Designing a minibinder for a bacterial DUF2283 protein

How can a small protein grip a surface where exposed strand edges and hydrophobic patches lie among acidic side chains? Polar groups that lose their water need new partners, while nonpolar ones need a close fit. That is the problem posed by this site on a bacterial DUF2283 domain-containing protein.

The target sequence is: MKVLYDETNDILDVVFVDTDGTSGVAGYELDDGIILHVSAEWQPIQLTVVNYRRLTALPSIHFQGLARHSEDIRPRLIEIVTSPPVSAFLRLDSQSLYGHLVNPSLLEVCGSV

The starting binder, 75 residues long, is: MAEALLEKLRRFLESIPPYGQDIEEVRRLMEEVSDFMRENLPKLSVRVREKIDIYFRILESIVRRREGEVREIRL

Computed backbone of the complex, before any changes:
Amino acid sequence: MKVLYDETNDILDVVFVDTDGTSGVAGYELDDGIILHVSAEWQPIQLTVVNYRRLTALPSIHFQGLARHSEDIRPRLIEIVTSPPVSAFLRLDSQSLYGHLVNPSLLEVCGSV
Amino acid sequence: MAEALLEKLRRFLESIPPYGQDIEEVRRLMEEVSDFMRENLPKLSVRVREKIDIYFRILESIVRRREGEVREIRL
């Protein structure tokens, strides 16, 4: 697992699986600027969070992007988001679609310099 | 049309993971966004500008990562 942080753009990228290609990969927006890429087997590939520092300061985020996906897609995304490894970075209530970003100490570890 | 640009950006970012993208295509798309903003900025609502900015920053971050300008956090 690889974690990248772009301080200029305030973007966190969590790479769960290094792939050498794009075949069978699809991205799904969970909210504005929060994108989850999954494999054809519905395994998490990468999570991208824009405005990461700002969003981690919020006590709650309404993941409205999840509500906009079809009934065929939404339950699969919710299952992935509420399971490891994604749940290490994002906590979601599957019924209300409210949640928050977790692990703010990542920035403290890398931002201590 | 802002809606068409937003849909194009969304589809691009959702169909191709940031890792392994064709950097020339990313740069061309960034130019397209820049040209659109230059021509249309006064007409755009705040919400639309914010959404375009989010997608543009993802594109820029992809380029910066390719050039070694993004920090890897070691766990």

All structures and binding outcomes here come from computational prediction, not from measurement. Each mutant is made from the incumbent, the best design so far, and is compared with it. Its changes carry forward only if it becomes the incumbent.

What does L13Y+Y19H do? Binder L13, in the first helix, makes a backbone hydrogen bond to target H37, while loop residue Y19 grazes target L4 and Q46. Predicted binding is essentially unchanged, and the start remains the incumbent. Y13 keeps the backbone bond, lies against target I35, H37 and T48, and hydrogen bonds to T48, while H19 stays peripheral. The extra contacts bring no clear gain, perhaps because some packing is lost elsewhere.

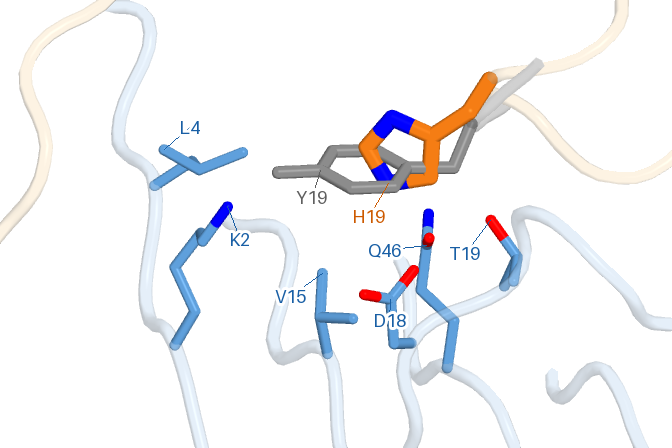
Y19H is shown with the old side chain in gray, the new one in orange, and target residues including V15, T19 and Q46 in blue. In every panel, a dashed line is a polar contact in that particular model; only those that persist from model to model count as bonds in the text.

How does L13T+R47Y+R57E fare? Besides L13, this alters two arginines in the third helix. R47 forms a salt bridge with target D32, and R57 hydrogen bonds to target N51 and the backbone of N9. The mutant is predicted to be deleterious. T13 keeps its backbone bond, and binder K51 takes over the salt bridge, but E57 loses both hydrogen bonds. Position 57 is a plausible cause, though it is not tested alone.

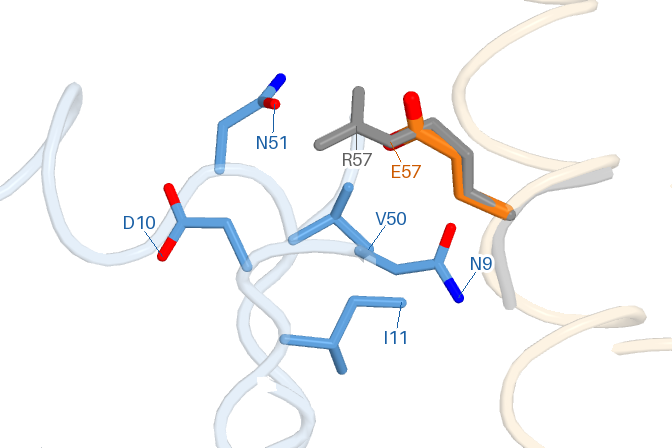
R57E is shown with target N9, D10, V50 and N51.

What comes of E14Q+K51E? Binder E14, in the first helix, pairs backbone to backbone with target G27 and sits near the like charge of E29. K51, in the third helix, only brushes target D32. The pair is predicted to be roughly neutral. Q14 keeps the backbone bond, and E51 has no lasting contact. Removing the charge at position 14 appears insufficient, at least alongside K51E.

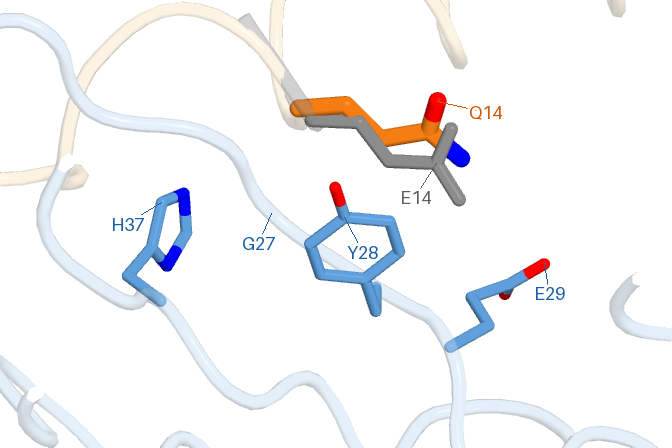
E14Q appears beside target G27, E29 and H37.

What about K51R+R64Q? K51 is marginal, whereas R64, farther along the same helix, forms a salt bridge with target D6 and a hydrogen bond with T8. Predicted binding is reduced. R51 stays marginal, and Q64 only skims target D6, T8 and N9. The likely reason is that a shorter, uncharged side chain cannot replace arginine against the aspartate.

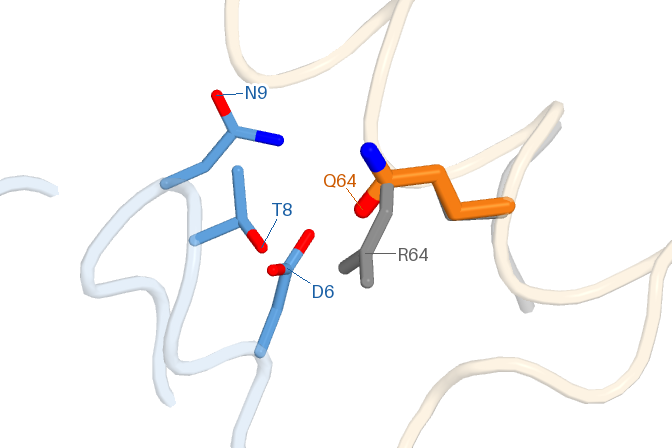
R64Q is drawn with target D6, T8 and N9.

What happens with S15G+R64D? Binder S15, in the first helix, lightly touches target V25, and R64 engages target D6 and T8. These changes are predicted to be deleterious. G15 remains at the fringe. D64 finds a hydrogen bond to target N9 but places a negative charge beside D6, probably turning an attraction into a repulsion.

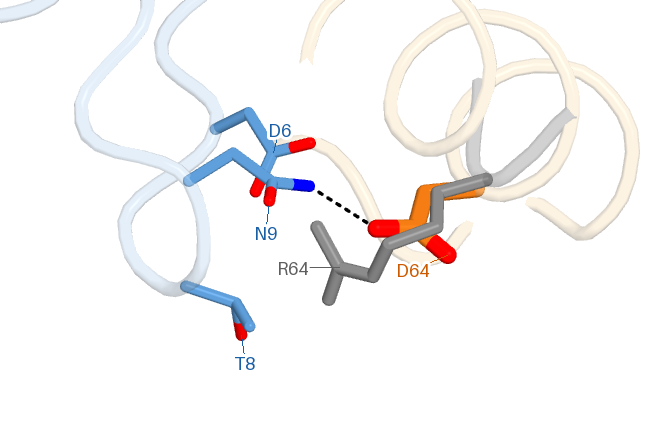
R64D is shown with target D6, T8 and N9.

How does the binder respond to V70N+I73V? Loop residue V70 rests on target L4, Y5 and D6. I73, in the binder's strand, pairs with the backbone of target V3 and packs against V3, Y5 and C110. Predicted binding is reduced. N70 retains only target D6, V73 keeps its backbone bond and meets target V3 and L106, and binder R71 loses its backbone bond to target Y5. Thinner hydrophobic packing may loosen the strand pairing.

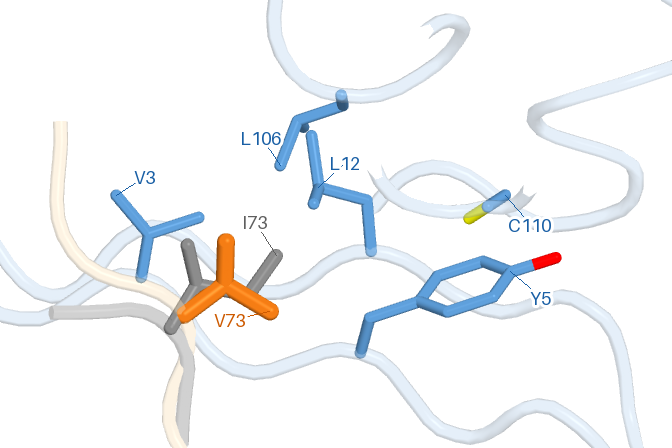
I73V appears among target V3, Y5, L106 and C110.

What is the effect of V70L+L75W? V70 covers target L4 through D6, and the terminal L75 sits against target V3 and L106. Predicted binding is about the same. L70 holds on to target L4 and D6, while W75 spreads across target V3, L12, F89, V102, P104 and L107. This region seems to accept larger hydrophobic groups without rewarding them.

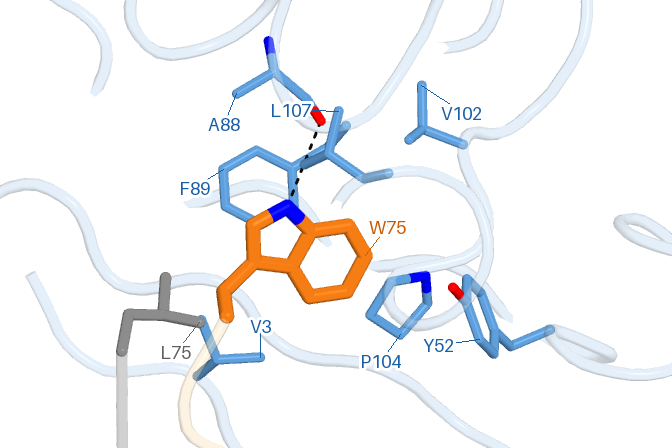
L75W is shown near target V3, F89, V102, P104 and L107, with the old binder laid onto the new pose.

Where does R57L+I73A lead? Binder R57 hydrogen bonds to target N9 and N51, and I73 lies against target V3, Y5 and C110. The combination is predicted to be deleterious. L57 still touches N9, but its side chain cannot hydrogen bond. A73 keeps its backbone pairing but packs against V3 alone. Either loss could be responsible.

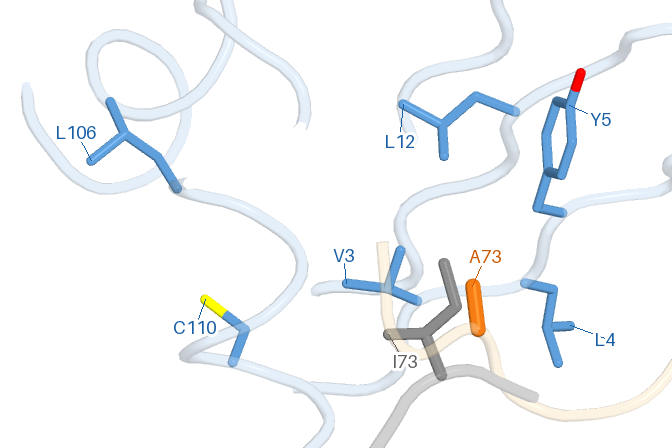
I73A is drawn with target V3, Y5, L106 and C110.

What does P17L+S61I+R64E do? Loop residue P17 rests on target V25 and H37, while S61 and R64 in the third helix both bond to target D6. Predicted binding is greatly reduced. No reliable bound arrangement emerges, so new contacts cannot be described. Removing both bonds to D6 and setting an acid nearby is a plausible cause, though losing the rigid proline may also matter.

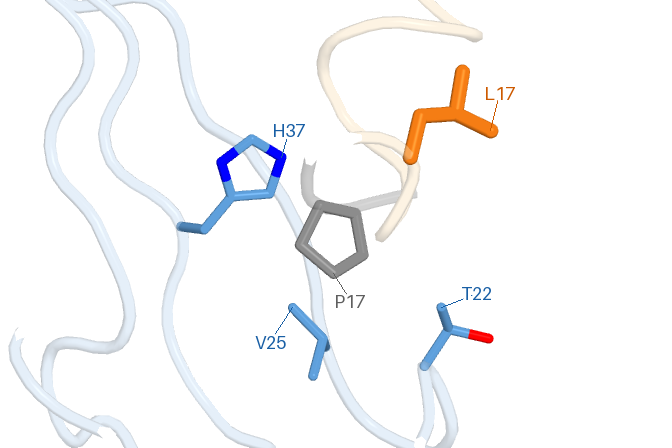
P17L is shown near target T22, V25 and H37, with the mutant laid onto the earlier design's pose.

How does E14L+S61Y fare? Binder E14 touches target G27 close to the acidic E29, and S61 hydrogen bonds to target D6. Predicted binding is improved, and this mutant becomes the incumbent. L14 keeps the backbone bond to G27 and adds packing against target E29 and I35. Y61 lies across target D6, I11 and D13 and hydrogen bonds to D13. Both changes add nonpolar contact, and tyrosine also offers a hydroxyl to an acid. That probably explains the gain, but neither change can claim it alone.

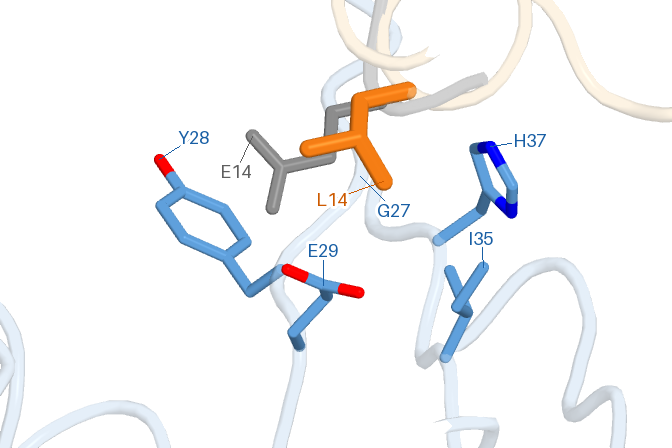
E14L appears beside target G27, E29, I35 and H37.

What comes of E60L+R65Y+E72N? In the incumbent's third helix, E60 touches target N9, and R65 lies on target L4 and forms a salt bridge with D13. Strand residue E72 meets target K2. The mutant is predicted to be deleterious. L60 and Y65 keep the packing, N72 touches both K2 and L4, and the salt bridge disappears. With binder Y19 also shifting its partners, the contacts single out no clear cause.

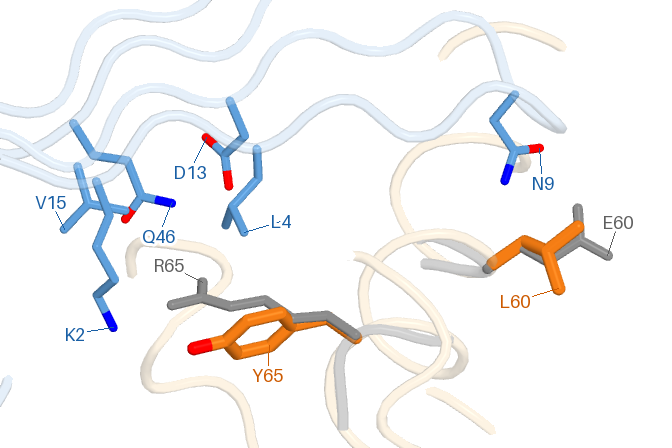
R65Y and E60L are drawn with target K2, L4, N9 and D13.

What happens with I16L+Y61W+L75P? Loop residue I16 touches target T22, Y61 bonds to target D13, and L75 now packs against target V3 and F89. Predicted binding is sharply reduced. L16 keeps its contact and adds a backbone bond to target H37. W61 preserves the packing but loses the hydrogen bond, binder R65 loses its salt bridge, and P75 merely grazes target L106. Depriving D13 of partners and uncovering the hydrophobic patch probably both contribute.

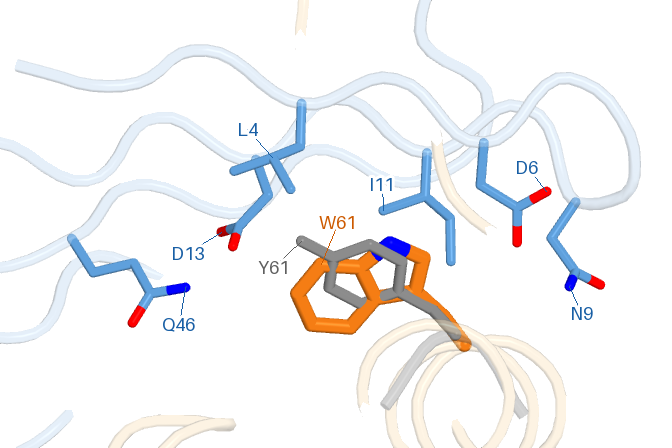
Y61W is shown with target D6, I11 and D13.

What about L14R+Y61L? Binder L14 packs against target G27, E29 and I35, and Y61 spans target D6, I11 and D13. These changes are predicted to be deleterious. R14 retains only its contacts with G27, L61 packs without bonding to D13, and binder P17 slips off target V25 and H37. As with tryptophan, packing alone at position 61 seems a poor substitute for tyrosine, although R14 may share the blame.

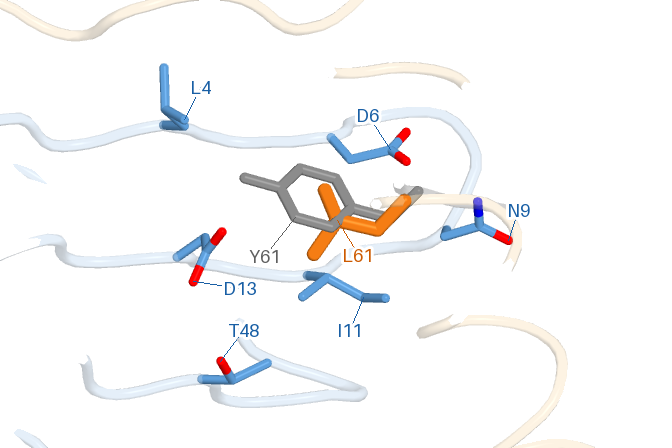
Y61L appears among target D6, I11, D13 and T48.

What is the effect of I16A+R57Q? Binder I16 leans on target T22, and R57 bonds to target N51 and the N9 backbone. The result is predicted to be about neutral, so the incumbent stays. A16 makes a backbone bond to target H37. Q57 gives up N51 but keeps the N9 bond and touches target V50. Glutamate and leucine both lose that bond, which suggests that donating it matters more than carrying a positive charge.

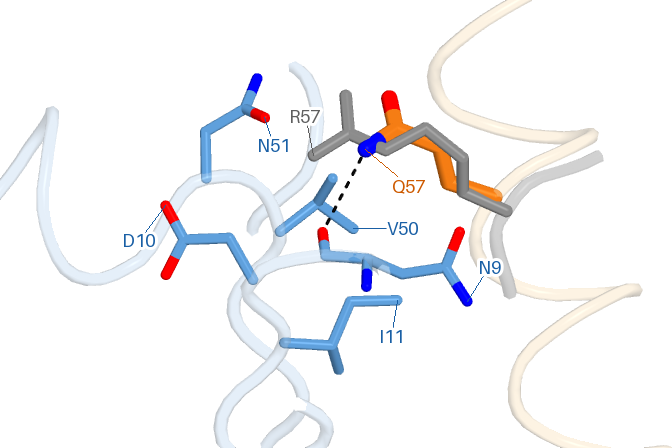
R57Q is drawn with target N9, V50 and N51.

Where does S15D+Y19R lead? Binder S15 skims target V25, and Y19 now rests on target V15 and Q46. Predicted binding is effectively unchanged. D15 stays peripheral, while R19 forms a salt bridge with target D18 and hydrogen bonds to Q46 and the V17 backbone. The cost of ordering a flexible arginine and stripping away its water may offset these bonds.

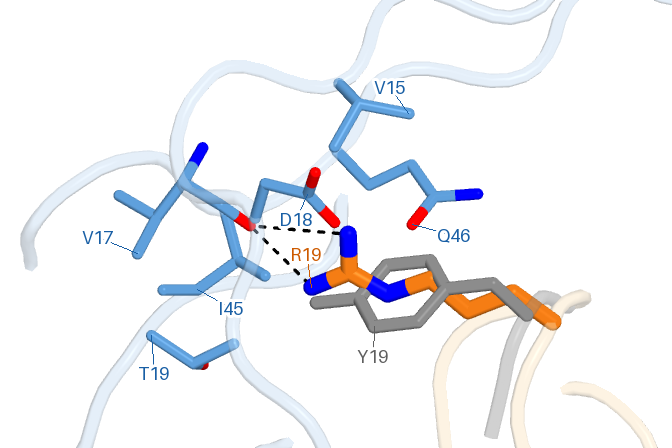
Y19R is shown with target V15, V17, D18 and Q46.

How does the binder respond to Y19T+G20Q+E31G? Y19 contacts target V15 and Q46, while neither its loop neighbor G20 nor E31 in the second helix steadily touches the target. The mutant is predicted to be beneficial and becomes the incumbent. Binder T19 hydrogen bonds to target Q46, and Q20 bonds to the backbone of target T19 and lies against target D20. The gain comes even though binder R65 loses its salt bridge with target D13. A better polar fit along the loop is a likely reason, but no change is isolated, and the contacts reveal no role for G31.

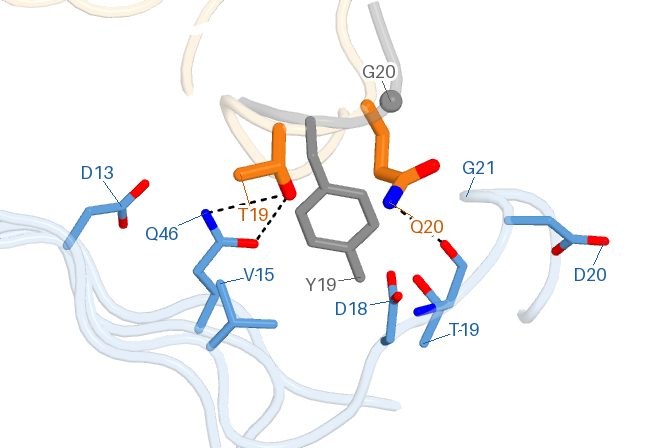
Binder changes Y19T and G20Q appear with target V15, T19, D20 and Q46.

The best design overall carries E14L+Y19T+G20Q+E31G+S61Y. Its predicted binding is greatly improved over the start, and its interface is modelled with confidence.

Its sequence is: MAEALLEKLRRFLLSIPPTQQDIEEVRRLMGEVSDFMRENLPKLSVRVREKIDIYFRILEYIVRRREGEVREIRL

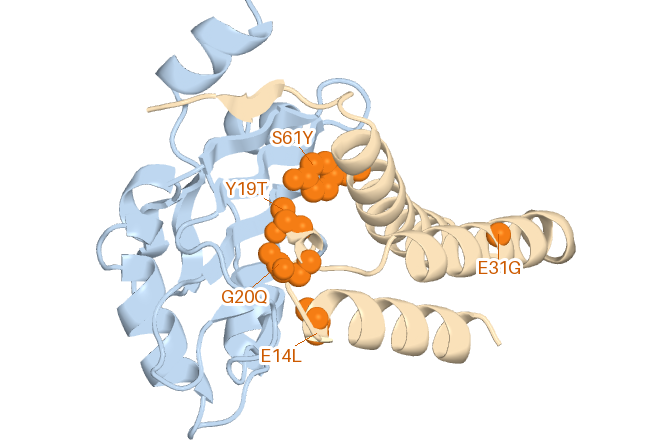
The whole final complex is shown with the target in pale blue, the binder in pale orange, and side chains that differ from the start as orange spheres.

What, then, does this target want from a binder? The predictions favor backbone hydrogen bonds in two regions: from binder positions 71 and 73 to target Y5 and V3, and from positions 13, 14 and 16 to target H37 and G27. Hydrophobic side chains support both, with V70, I73 and L75 around the binder's strand, L14 against target I35, and P17 against target V25. Along the third helix, the predictions favor tyrosine at 61 to cover target I11 and bond to D13, arginine at 64 for target D6, and a hydrogen bond donor at 57 for the target N9 backbone. In the loop, they favor uncharged polar residues at 19 and 20 that reach target Q46 and the nearby backbone.

The predictions disfavor acids at 57 or 64, loss of the arginine at 64 or the hydroxyl at 61, a polar residue at 70, smaller side chains at 73, and proline at 75. Extra bulk at 13 or 75 adds contacts without a clear predicted benefit. Because every mutant combines changes, each of these preferences remains an inference.